# Designing a minibinder, one mutation at a time

The target was a 4Fe-4S Mo/W bis-MGD-type domain-containing protein from Pseudomonadota.

Target sequence: MKRLIARALRRLGWLRYDLLISPVAQHPGKNAVPPGELWLVIDTGVKKWACMSCPGGCGVQIALSLNPDRRPRWSVETDFWGRPTVSPSIHQHRACSCHFWVKKGVIEWCR

Starting binder: SEAELRRILSIAQTALRIAKAANATDSPRKRRKAKRQVNAAMREVVDRLEQLLKEDYSHPLVAQILAVVLKVIAEFTRLINN

The two are predicted to dock like this:
Amino acid sequence: MKRLIARALRRLGWLRYDLLISPVAQHPGKNAVPPGELWLVIDTGVKKWACMSCPGGCGVQIALSLNPDRRPRWSVETDFWGRPTVSPSIHQHRACSCHFWVKKGVIEWCR
Amino acid sequence: SEAELRRILSIAQTALRIAKAANATDSPRKRRKAKRQVNAAMREVVDRLEQLLKEDYSHPLVAQILAVVLKVIAEFTRLINN
């Protein structure tokens, strides 16, 4: 219900975002995450990965470790609408070298 | 708080009344004014909900607010589509 409302609010200009969270039980396969979504991999109540399609358009799937005992690692917060905030920034080194923040579901480019 | 939720509900209900009244008139001026008023009210509703609520907050007033928001979305969509 909230996802459908959030999409309508975005269409009408009342809510701004590029990404909504989709919780999943298993790590996605290669390039399975569609644009506009951040897949939050939750295993037995533990957040393990945040996966998204590169917003730079190169088609690479980004996987962010949420494991506090590993480096690099990230944290993901979710607001009422399902919009993610990811900390720290994301620097994808593979195809397009994108560097950006995700704040309340909005992609904010570095540099 | 419950008081802030009731204020949000009141704003949304006012937006619904404005949108319905605008859909009932043929006046382009009244329709344009109503569009501005509903836009402002709904941005405030969304902003206040964002500030007040976390991901999994549950309260009967939240369900009521979302039900009214759905009605505003429907009325406003009719309004902008003529």
């Amino acid at each position: 219900m909230k996802r459908l409302i959030a999409r309508a609010l975005r269409r009408l200009g009342w809510l701004r975002y590029d990404l909504l969270i989709s919780p999943v039980a298993q790590h996605p396969g290669k390039n399975a995450v569609p644009p506009g979504e951040l897949w939050l991999v939750i295993d037995t109540g533990v957040k393990k990965w945040a996966c998204m399609s590169c917003p730079g358009g190169c088609g690479v799937q980004i996987a962010l470790s949420l494991n506090p005992d590993r480096r690099p690692r990230w944290s993901v917060e979710t607001d009422f609408w399902g919009r993610p905030t990811v900390s720290p920034s994301i620097h994808q080194h593979r195809a397009c070298s994108c560097h950006f923040w995700v704040k309340k579901g909005v992609i904010e480019w570095c540099r | 708080s419950e008081a802030e939720l009731r204020r949000i509900l009141s704003i949304a209900q006012t937006a619904l009344r404005i949108a319905k009244a605008a859909n009932a008139t043929d006046s382009p001026r009244k329709r344009r004014k109503a569009k501005r008023q509903v836009n402002a009210a709904m941005r405030e509703v969304v902003d206040r909900l964002e500030q007040l609520l976390k991901e999994d907050y549950s309260h009967p007033l939240v369900a009521q607010i979302l039900a009214v928001v759905l009605k505003v979305i429907a009325e406003f969509t009719r309004l902008i589509n003529n």

All structures and changes in binding described here were predicted by computation, and none was measured.

## Round 1: Phe76Tyr

Phe76, in the binder's third helix, rested against the target's Leu12 and Trp14. With tyrosine in its place, the design was expected to bind about as well as before, so the starting sequence remained the incumbent, the best design so far. Tyr76 kept both contacts. It preserved the aromatic ring, and its added hydroxyl apparently made little difference.

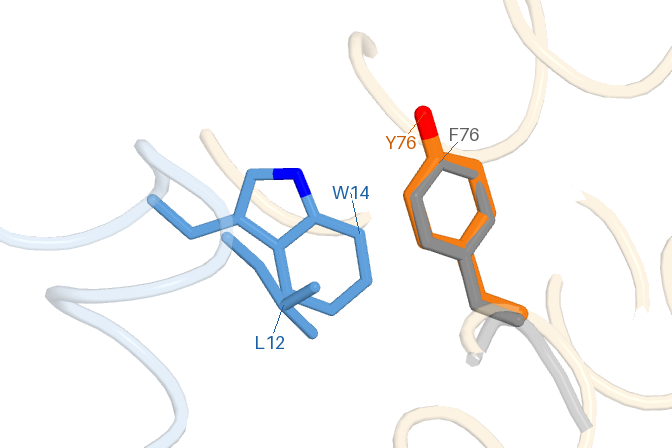
Phe76Tyr beside the target's Leu12 and Trp14, with the old side chain in gray, the new one in orange and target residues in blue. The close-ups each come from a single predicted structure, whose polar contacts are dashed; the description keeps to bonds found in a majority of the models.

## Round 2: Glu50Gln

The binder's Glu50, in helix 2, formed salt bridges with the target's Arg83 and Lys104 but also lay near the negatively charged Asp79. Glutamine left predicted binding essentially unchanged and was not kept. Gln50 hydrogen-bonded to Arg83, while the binder gained a backbone hydrogen bond between Val46 and target Trp81, and a contact between Leu49 and target Phe80. Removing the charge gave up attraction and repulsion together, which may have roughly cancelled.

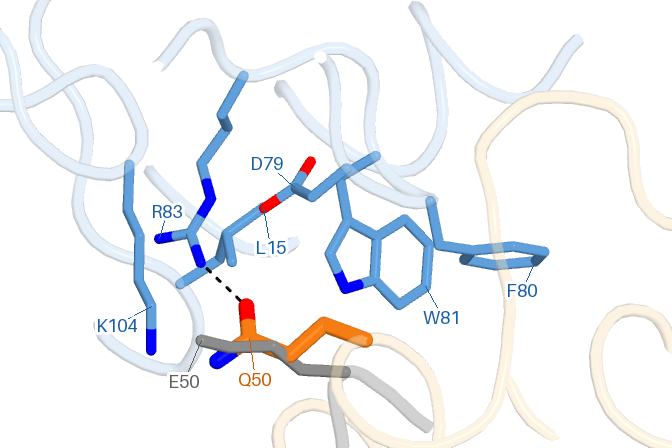
Glu50Gln with the target's Asp79, Phe80, Trp81, Arg83 and Lys104.

## Round 3: Met42Trp

Met42, also in binder helix 2, lay against the target's Trp14. The tryptophan variant was expected to be a much weaker binder and was discarded. Trp42 touched both Trp14 and Leu9, and new contacts formed around target Phe80, but the binder's Val46 lost its hold on target Trp14 and Leu15. The bulky, rigid indole probably disturbed neighboring packing that a flexible methionine allowed.

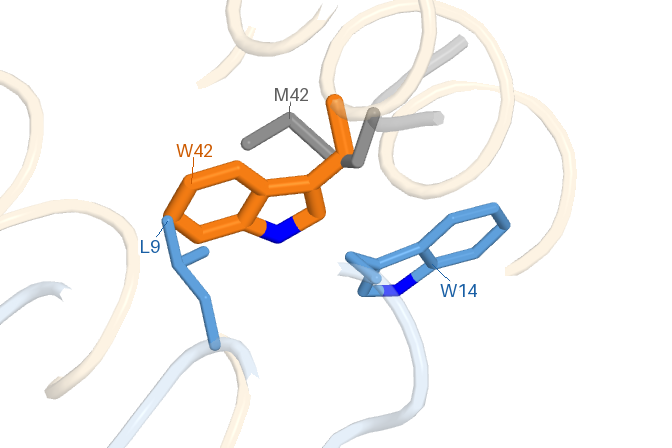
Met42Trp next to the target's Leu9 and Trp14.

## Round 4: Glu55Asn

In the binder loop between helices 2 and 3, Glu55 touched the target's Thr78 and made a backbone hydrogen bond with its Lys2. Asparagine brought no clear change in expected binding, and the incumbent stayed. Asn55 only grazed Thr78 and Phe80, suggesting that the original contacts contributed little.

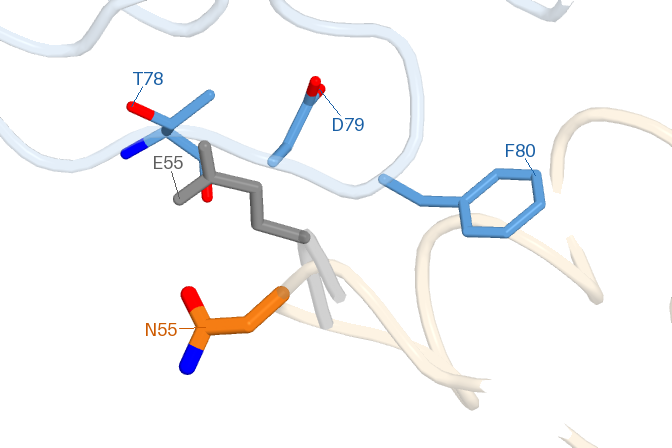
Glu55Asn near the target's Thr78, Asp79 and Phe80.

## Round 5: Phe76His

Histidine replaced the binder's phenylalanine that leaned on target Leu12 and Trp14. This design was predicted to be about as strong a binder as the incumbent and did not displace it. His76 no longer reached Leu12 but stayed against Trp14. A smaller, more polar aromatic ring seemed to be enough.

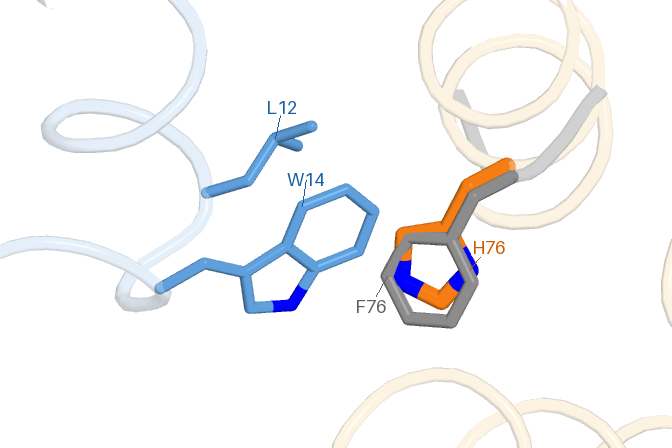
Phe76His with the target's Leu12 and Trp14.

## Round 6: Arg43Asn

Arg43, in binder helix 2, lay along the target's Trp14. Shortening it to asparagine was expected to make neither a stronger nor a weaker binder, so arginine stayed. Asn43 made only glancing contact with target Gly13 and Trp14. Several other binder residues surrounded that tryptophan, which may explain why this contact could be spared.

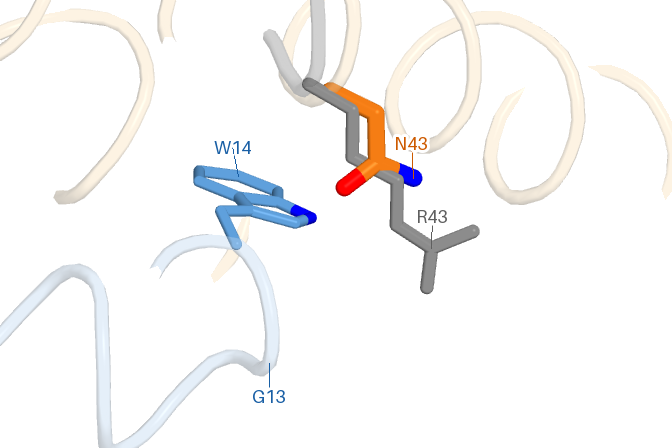
Arg43Asn beside the target's Gly13 and Trp14.

## Round 7: Met42Arg

The binder's Met42, with its nonpolar contact to target Trp14, was changed to arginine. A far weaker binder was expected, and the mutation was dropped. The complex could not be modelled reliably, so no new contacts could be assigned. One plausible reason was the cost of placing a charged group, which favors water, in a hydrophobic patch.

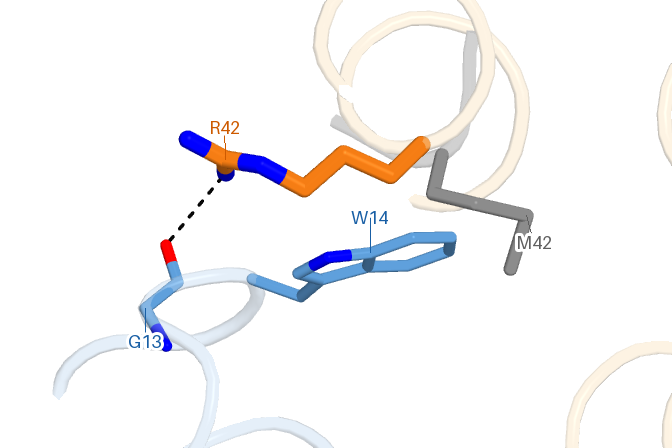
Met42Arg with the target's Gly13 and Trp14.

## Round 8: Phe76Leu

Leucine took the place of the binder's Phe76 ring, which touched target Leu12 and Trp14. The result was expected to be a weaker binder and was rejected. Leu76 touched only Trp14. The binder's Val38 and Val72 also lost contact with that tryptophan, and its Val46 with target Leu15. Since histidine had given up Leu12 without penalty, the likelier explanation was that a flat ring supported the surrounding packing better than a branched chain.

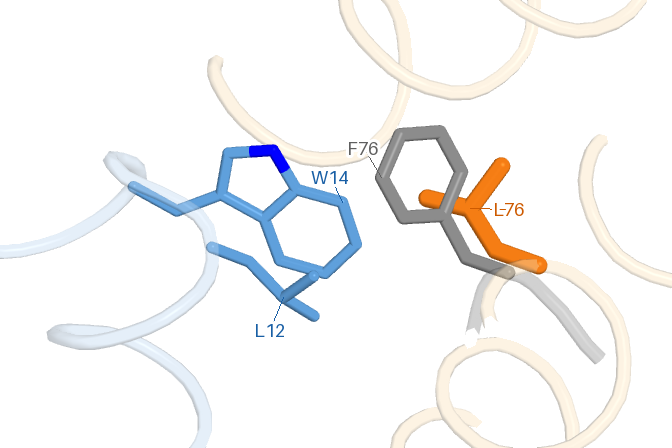
Phe76Leu alongside the target's Leu12 and Trp14.

## Round 9: Glu50Asp

The binder's Glu50, paired with target Arg83 and Lys104 and close to Asp79, was shortened by one carbon. Expected binding held about level, and the incumbent was retained. Asp50 kept both salt bridges and the unfavorable approach to Asp79, and it touched target Trp81. Binder Val46 and Leu49 gained the same contacts as in round 2. The balance of charges was presumably much as before.

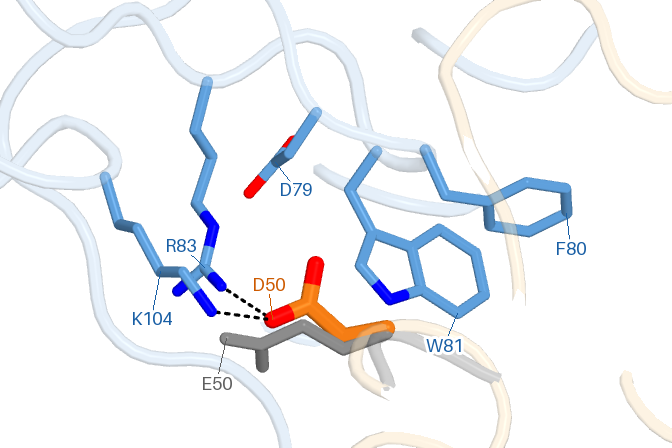
Glu50Asp among the target's Asp79, Phe80, Trp81, Arg83 and Lys104.

## Round 10: Asn39Ser

Asn39, in binder helix 2, hydrogen-bonded to the target's Trp14. The serine variant was expected to be a comparable binder and was not carried forward. Ser39 also hydrogen-bonded to Trp14 and sat snugly against it. Elsewhere, binder Leu49 gained contact with target Phe80 while binder Val46 lost Trp14. Either small polar side chain appeared able to fill this role.

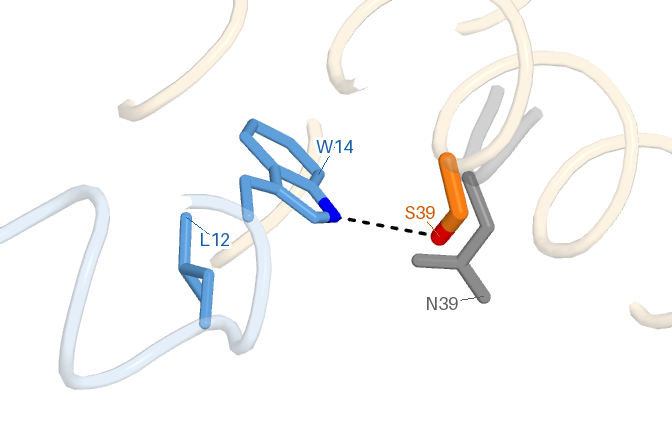
Asn39Ser near the target's Leu12 and Trp14.

## Round 11: Glu50Ala

Alanine removed the binder's Glu50 carboxylate from its place among target Asp79, Arg83 and Lys104. This design was expected to be a stronger binder, and it became the incumbent.

Ala50 only brushed target Asp79, Phe80, Trp81 and Arg83. Binder Val46 gained its backbone hydrogen bond with Trp81 and binder Leu49 reached Phe80, while binder Leu66 lost target Ile5. The same gains had accompanied glutamine and aspartate, so they could not explain the result alone. A methyl group may have avoided both the repulsion from Asp79 and the cost of stripping water from a polar side chain.

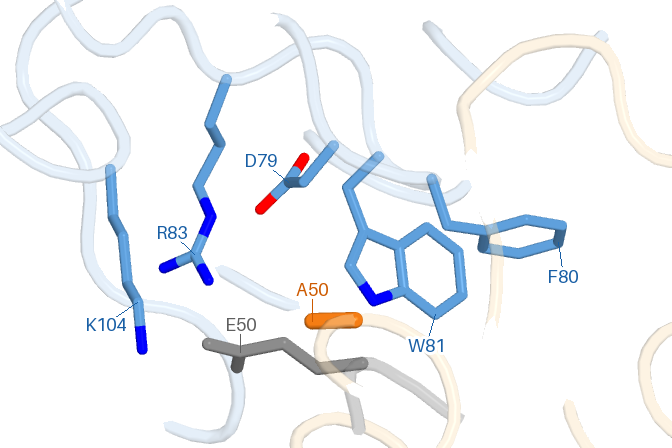
Glu50Ala with the target's Asp79, Phe80, Trp81, Arg83 and Lys104.

## Round 12: Val46Tyr

In the Glu50Ala incumbent, Val46 of helix 2 nestled among the target's Leu9, Trp14, Leu15 and Trp81. Tyrosine was expected to make a much weaker binder, so valine stayed. Tyr46 kept both tryptophans and the backbone hydrogen bond with Trp81 but lost both leucines. The long ring probably could not fit the hollow that a compact valine filled.

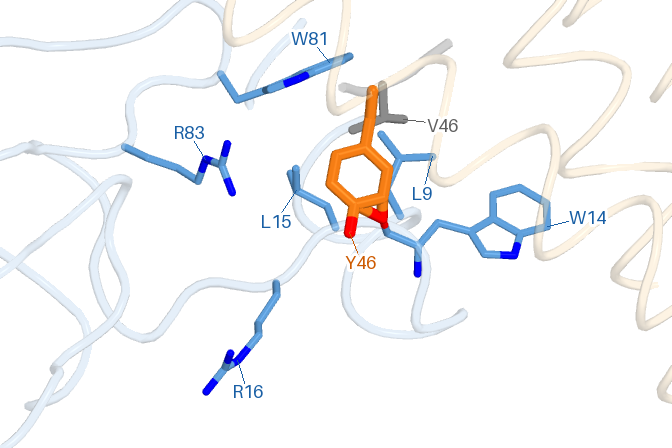
Val46Tyr amid the target's Leu9, Trp14, Leu15 and Trp81.

## Round 13: Leu49Arg

Leu49, about one turn further along binder helix 2, packed against the target's Phe80 and Trp81. With arginine there, predicted binding fell sharply, and the mutation was rejected. Arg49 still touched both rings, but the adjoining binder loop shifted: Tyr57 engaged Phe80, Leu53 left it, and Glu55 lost target Lys2 and Thr78. Arginine can stack on aromatic rings, but partly burying its charge here probably cost more than such contact returned.

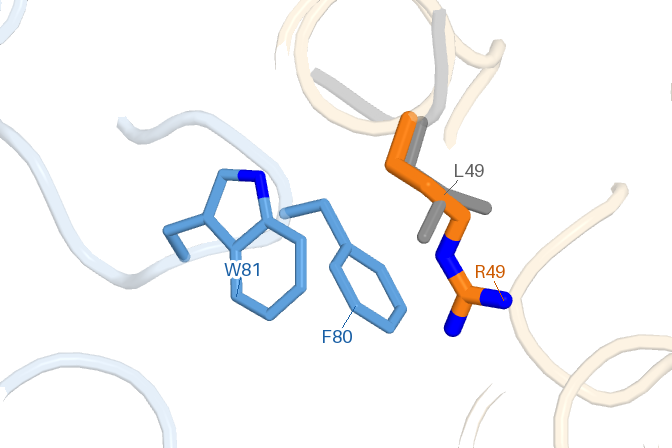
Leu49Arg against the target's Phe80 and Trp81.

## Round 14: Gln51Asn

Gln51, near the end of binder helix 2, had no persistent contact with the target. Changing it to asparagine was expected to give a stronger binder, making Glu50Ala/Gln51Asn the new incumbent.

Asn51 hydrogen-bonded to the target's Lys104, a former partner of Glu50. The binder loop also changed its grip. Leu52 replaced Leu53 against target Phe80, Lys54 and Tyr57 hydrogen-bonded to the backbones of target Thr78 and Phe80 respectively, and Glu55 let go of the target. The shorter amide may have been better placed for the lysine, though its effect could not be separated from the loop's rearrangement.

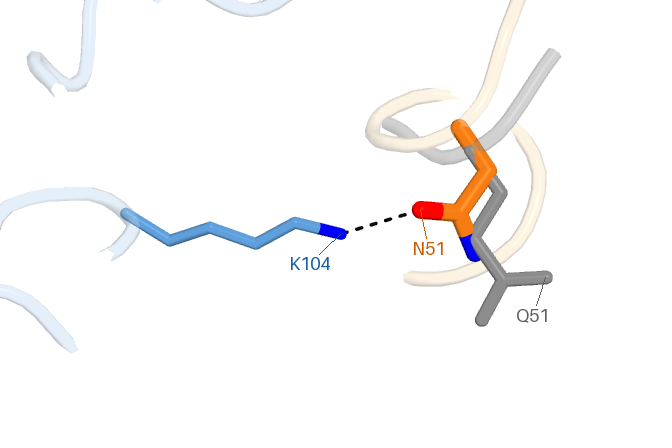
Gln51Asn next to the target's Lys104.

## Round 15: Leu66Val

In this incumbent, Leu66 of helix 3 touched Ile5 in the target's helix as well as Phe80 and Trp81 in a target loop. Valine was predicted to give an equally good binder, or nearly so, and leucine was retained. Val66 reached only Phe80. That smaller hydrophobic contact seemed sufficient.

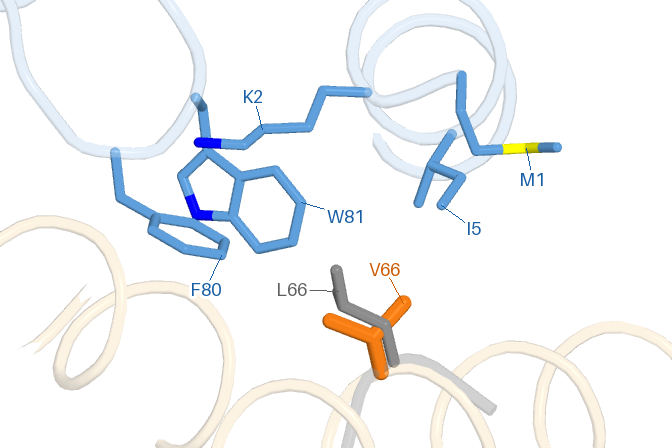
Leu66Val with the target's Ile5, Phe80 and Trp81.

## Round 16: Phe76Glu

Glutamate replaced the binder's Phe76 beside target Leu12 and Trp14. The variant was expected to be a weaker binder and was set aside. Glu76 still touched both residues, but the distant binder loop lost the contacts gained in round 14 and returned to using Leu53 and Glu55. A charged, nonaromatic side chain was probably a poor partner for this hydrophobic surface. The local contacts did not explain the loop's shift.

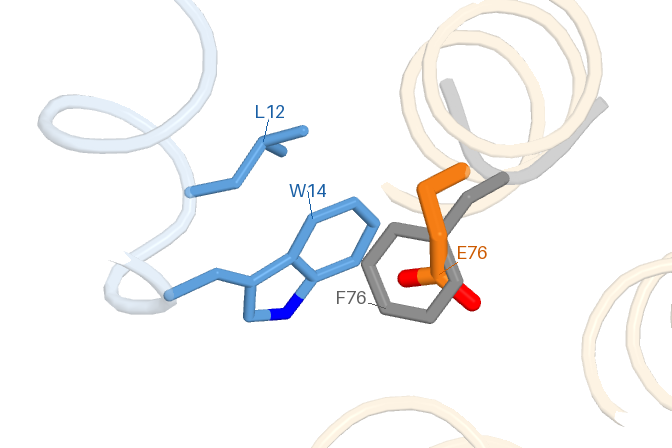
Phe76Glu beside the target's Leu12 and Trp14.

## Round 17: Leu66Trp

The binder's Leu66, lying against target Ile5, Phe80 and Trp81, was enlarged to tryptophan. Binding was expected to weaken, and the incumbent stood. Trp66 kept all three contacts and added target Lys2, but binder Lys54 lost its hydrogen bond to the backbone of target Thr78. Given that valine had been tolerated, the indole was probably too large for this site, despite touching more of the target.

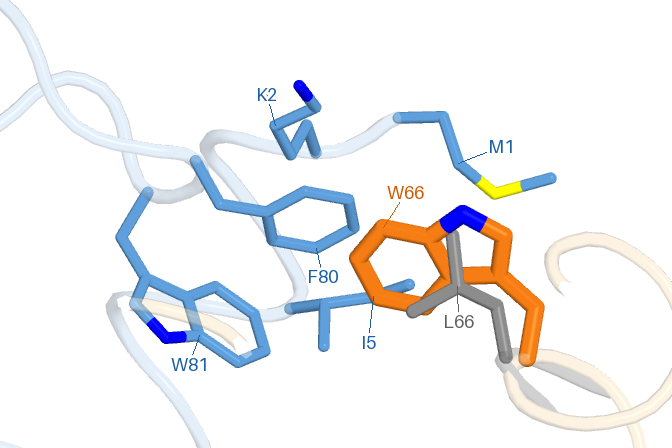
Leu66Trp among the target's Lys2, Ile5, Phe80 and Trp81.

## Round 18: Ala50Arg

The binder's Ala50, in only light contact with target Asp79, Phe80, Trp81 and Arg83, was changed to arginine. This was expected to be a far weaker binder, and alanine was kept. Arg50 brought its positive charge close to target Arg83 and Lys104. Repulsion, perhaps with crowding, likely outweighed the new contacts of binder Tyr57 with target Asp79 and binder Leu66 with target Lys2.

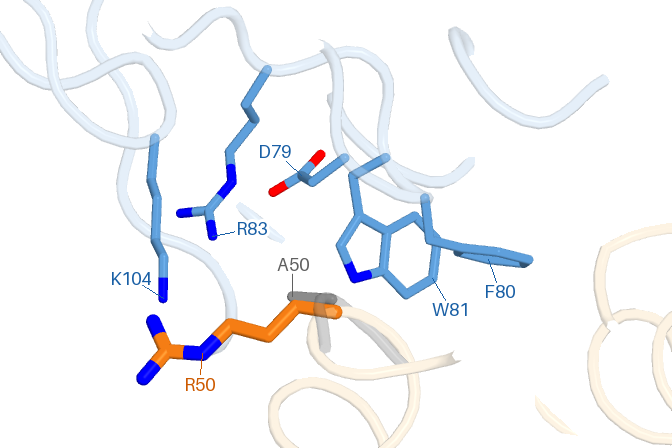
Ala50Arg with the target's Asp79, Phe80, Trp81, Arg83 and Lys104.

## The final design

The best design overall was Glu50Ala/Gln51Asn. It was expected to be a much stronger binder than the starting design, and its interface was predicted with confidence.

Final binder: SEAELRRILSIAQTALRIAKAANATDSPRKRRKAKRQVNAAMREVVDRLANLLKEDYSHPLVAQILAVVLKVIAEFTRLINN

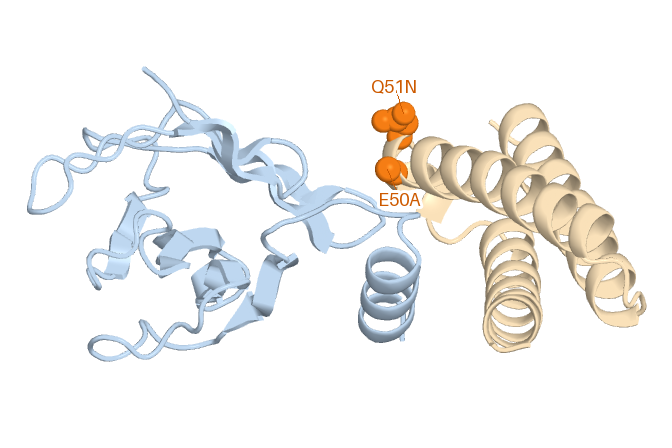
The whole final complex, with the target in pale blue, the binder in pale orange and the side chains changed by Glu50Ala/Gln51Asn as orange spheres.

## What the predictions favored against this target

The modelled interface centered on the target's Trp14, Phe80 and Trp81, flanked by its Ile5, Leu9, Leu12 and Leu15. Against this hydrophobic surface, the predictions favored nonpolar binder side chains of the right size: flexible methionine at 42, compact valine at 46, leucine at 49, and leucine or valine at 66. Position 76 did best with an aromatic ring, whether phenylalanine, tyrosine or histidine. The binder's Val38, Val62, Leu70, Val72 and Ile73 completed the surface but were not varied.

Beside the target's charged Asp79, Arg83 and Lys104, the predictions favored a small, neutral alanine at binder position 50, even over residues that formed salt bridges. At 51 they favored asparagine, which hydrogen-bonded to Lys104. Binder positions 39, 43 and 55 each tolerated the smaller polar residue tried there.

The changes to avoid, according to the predictions, were bulky rings at binder positions 42, 46 and 66, charges against the hydrophobic surface at 42, 49 and 76, leucine in place of the ring at 76, and a positive charge at 50 facing the target's Arg83 and Lys104.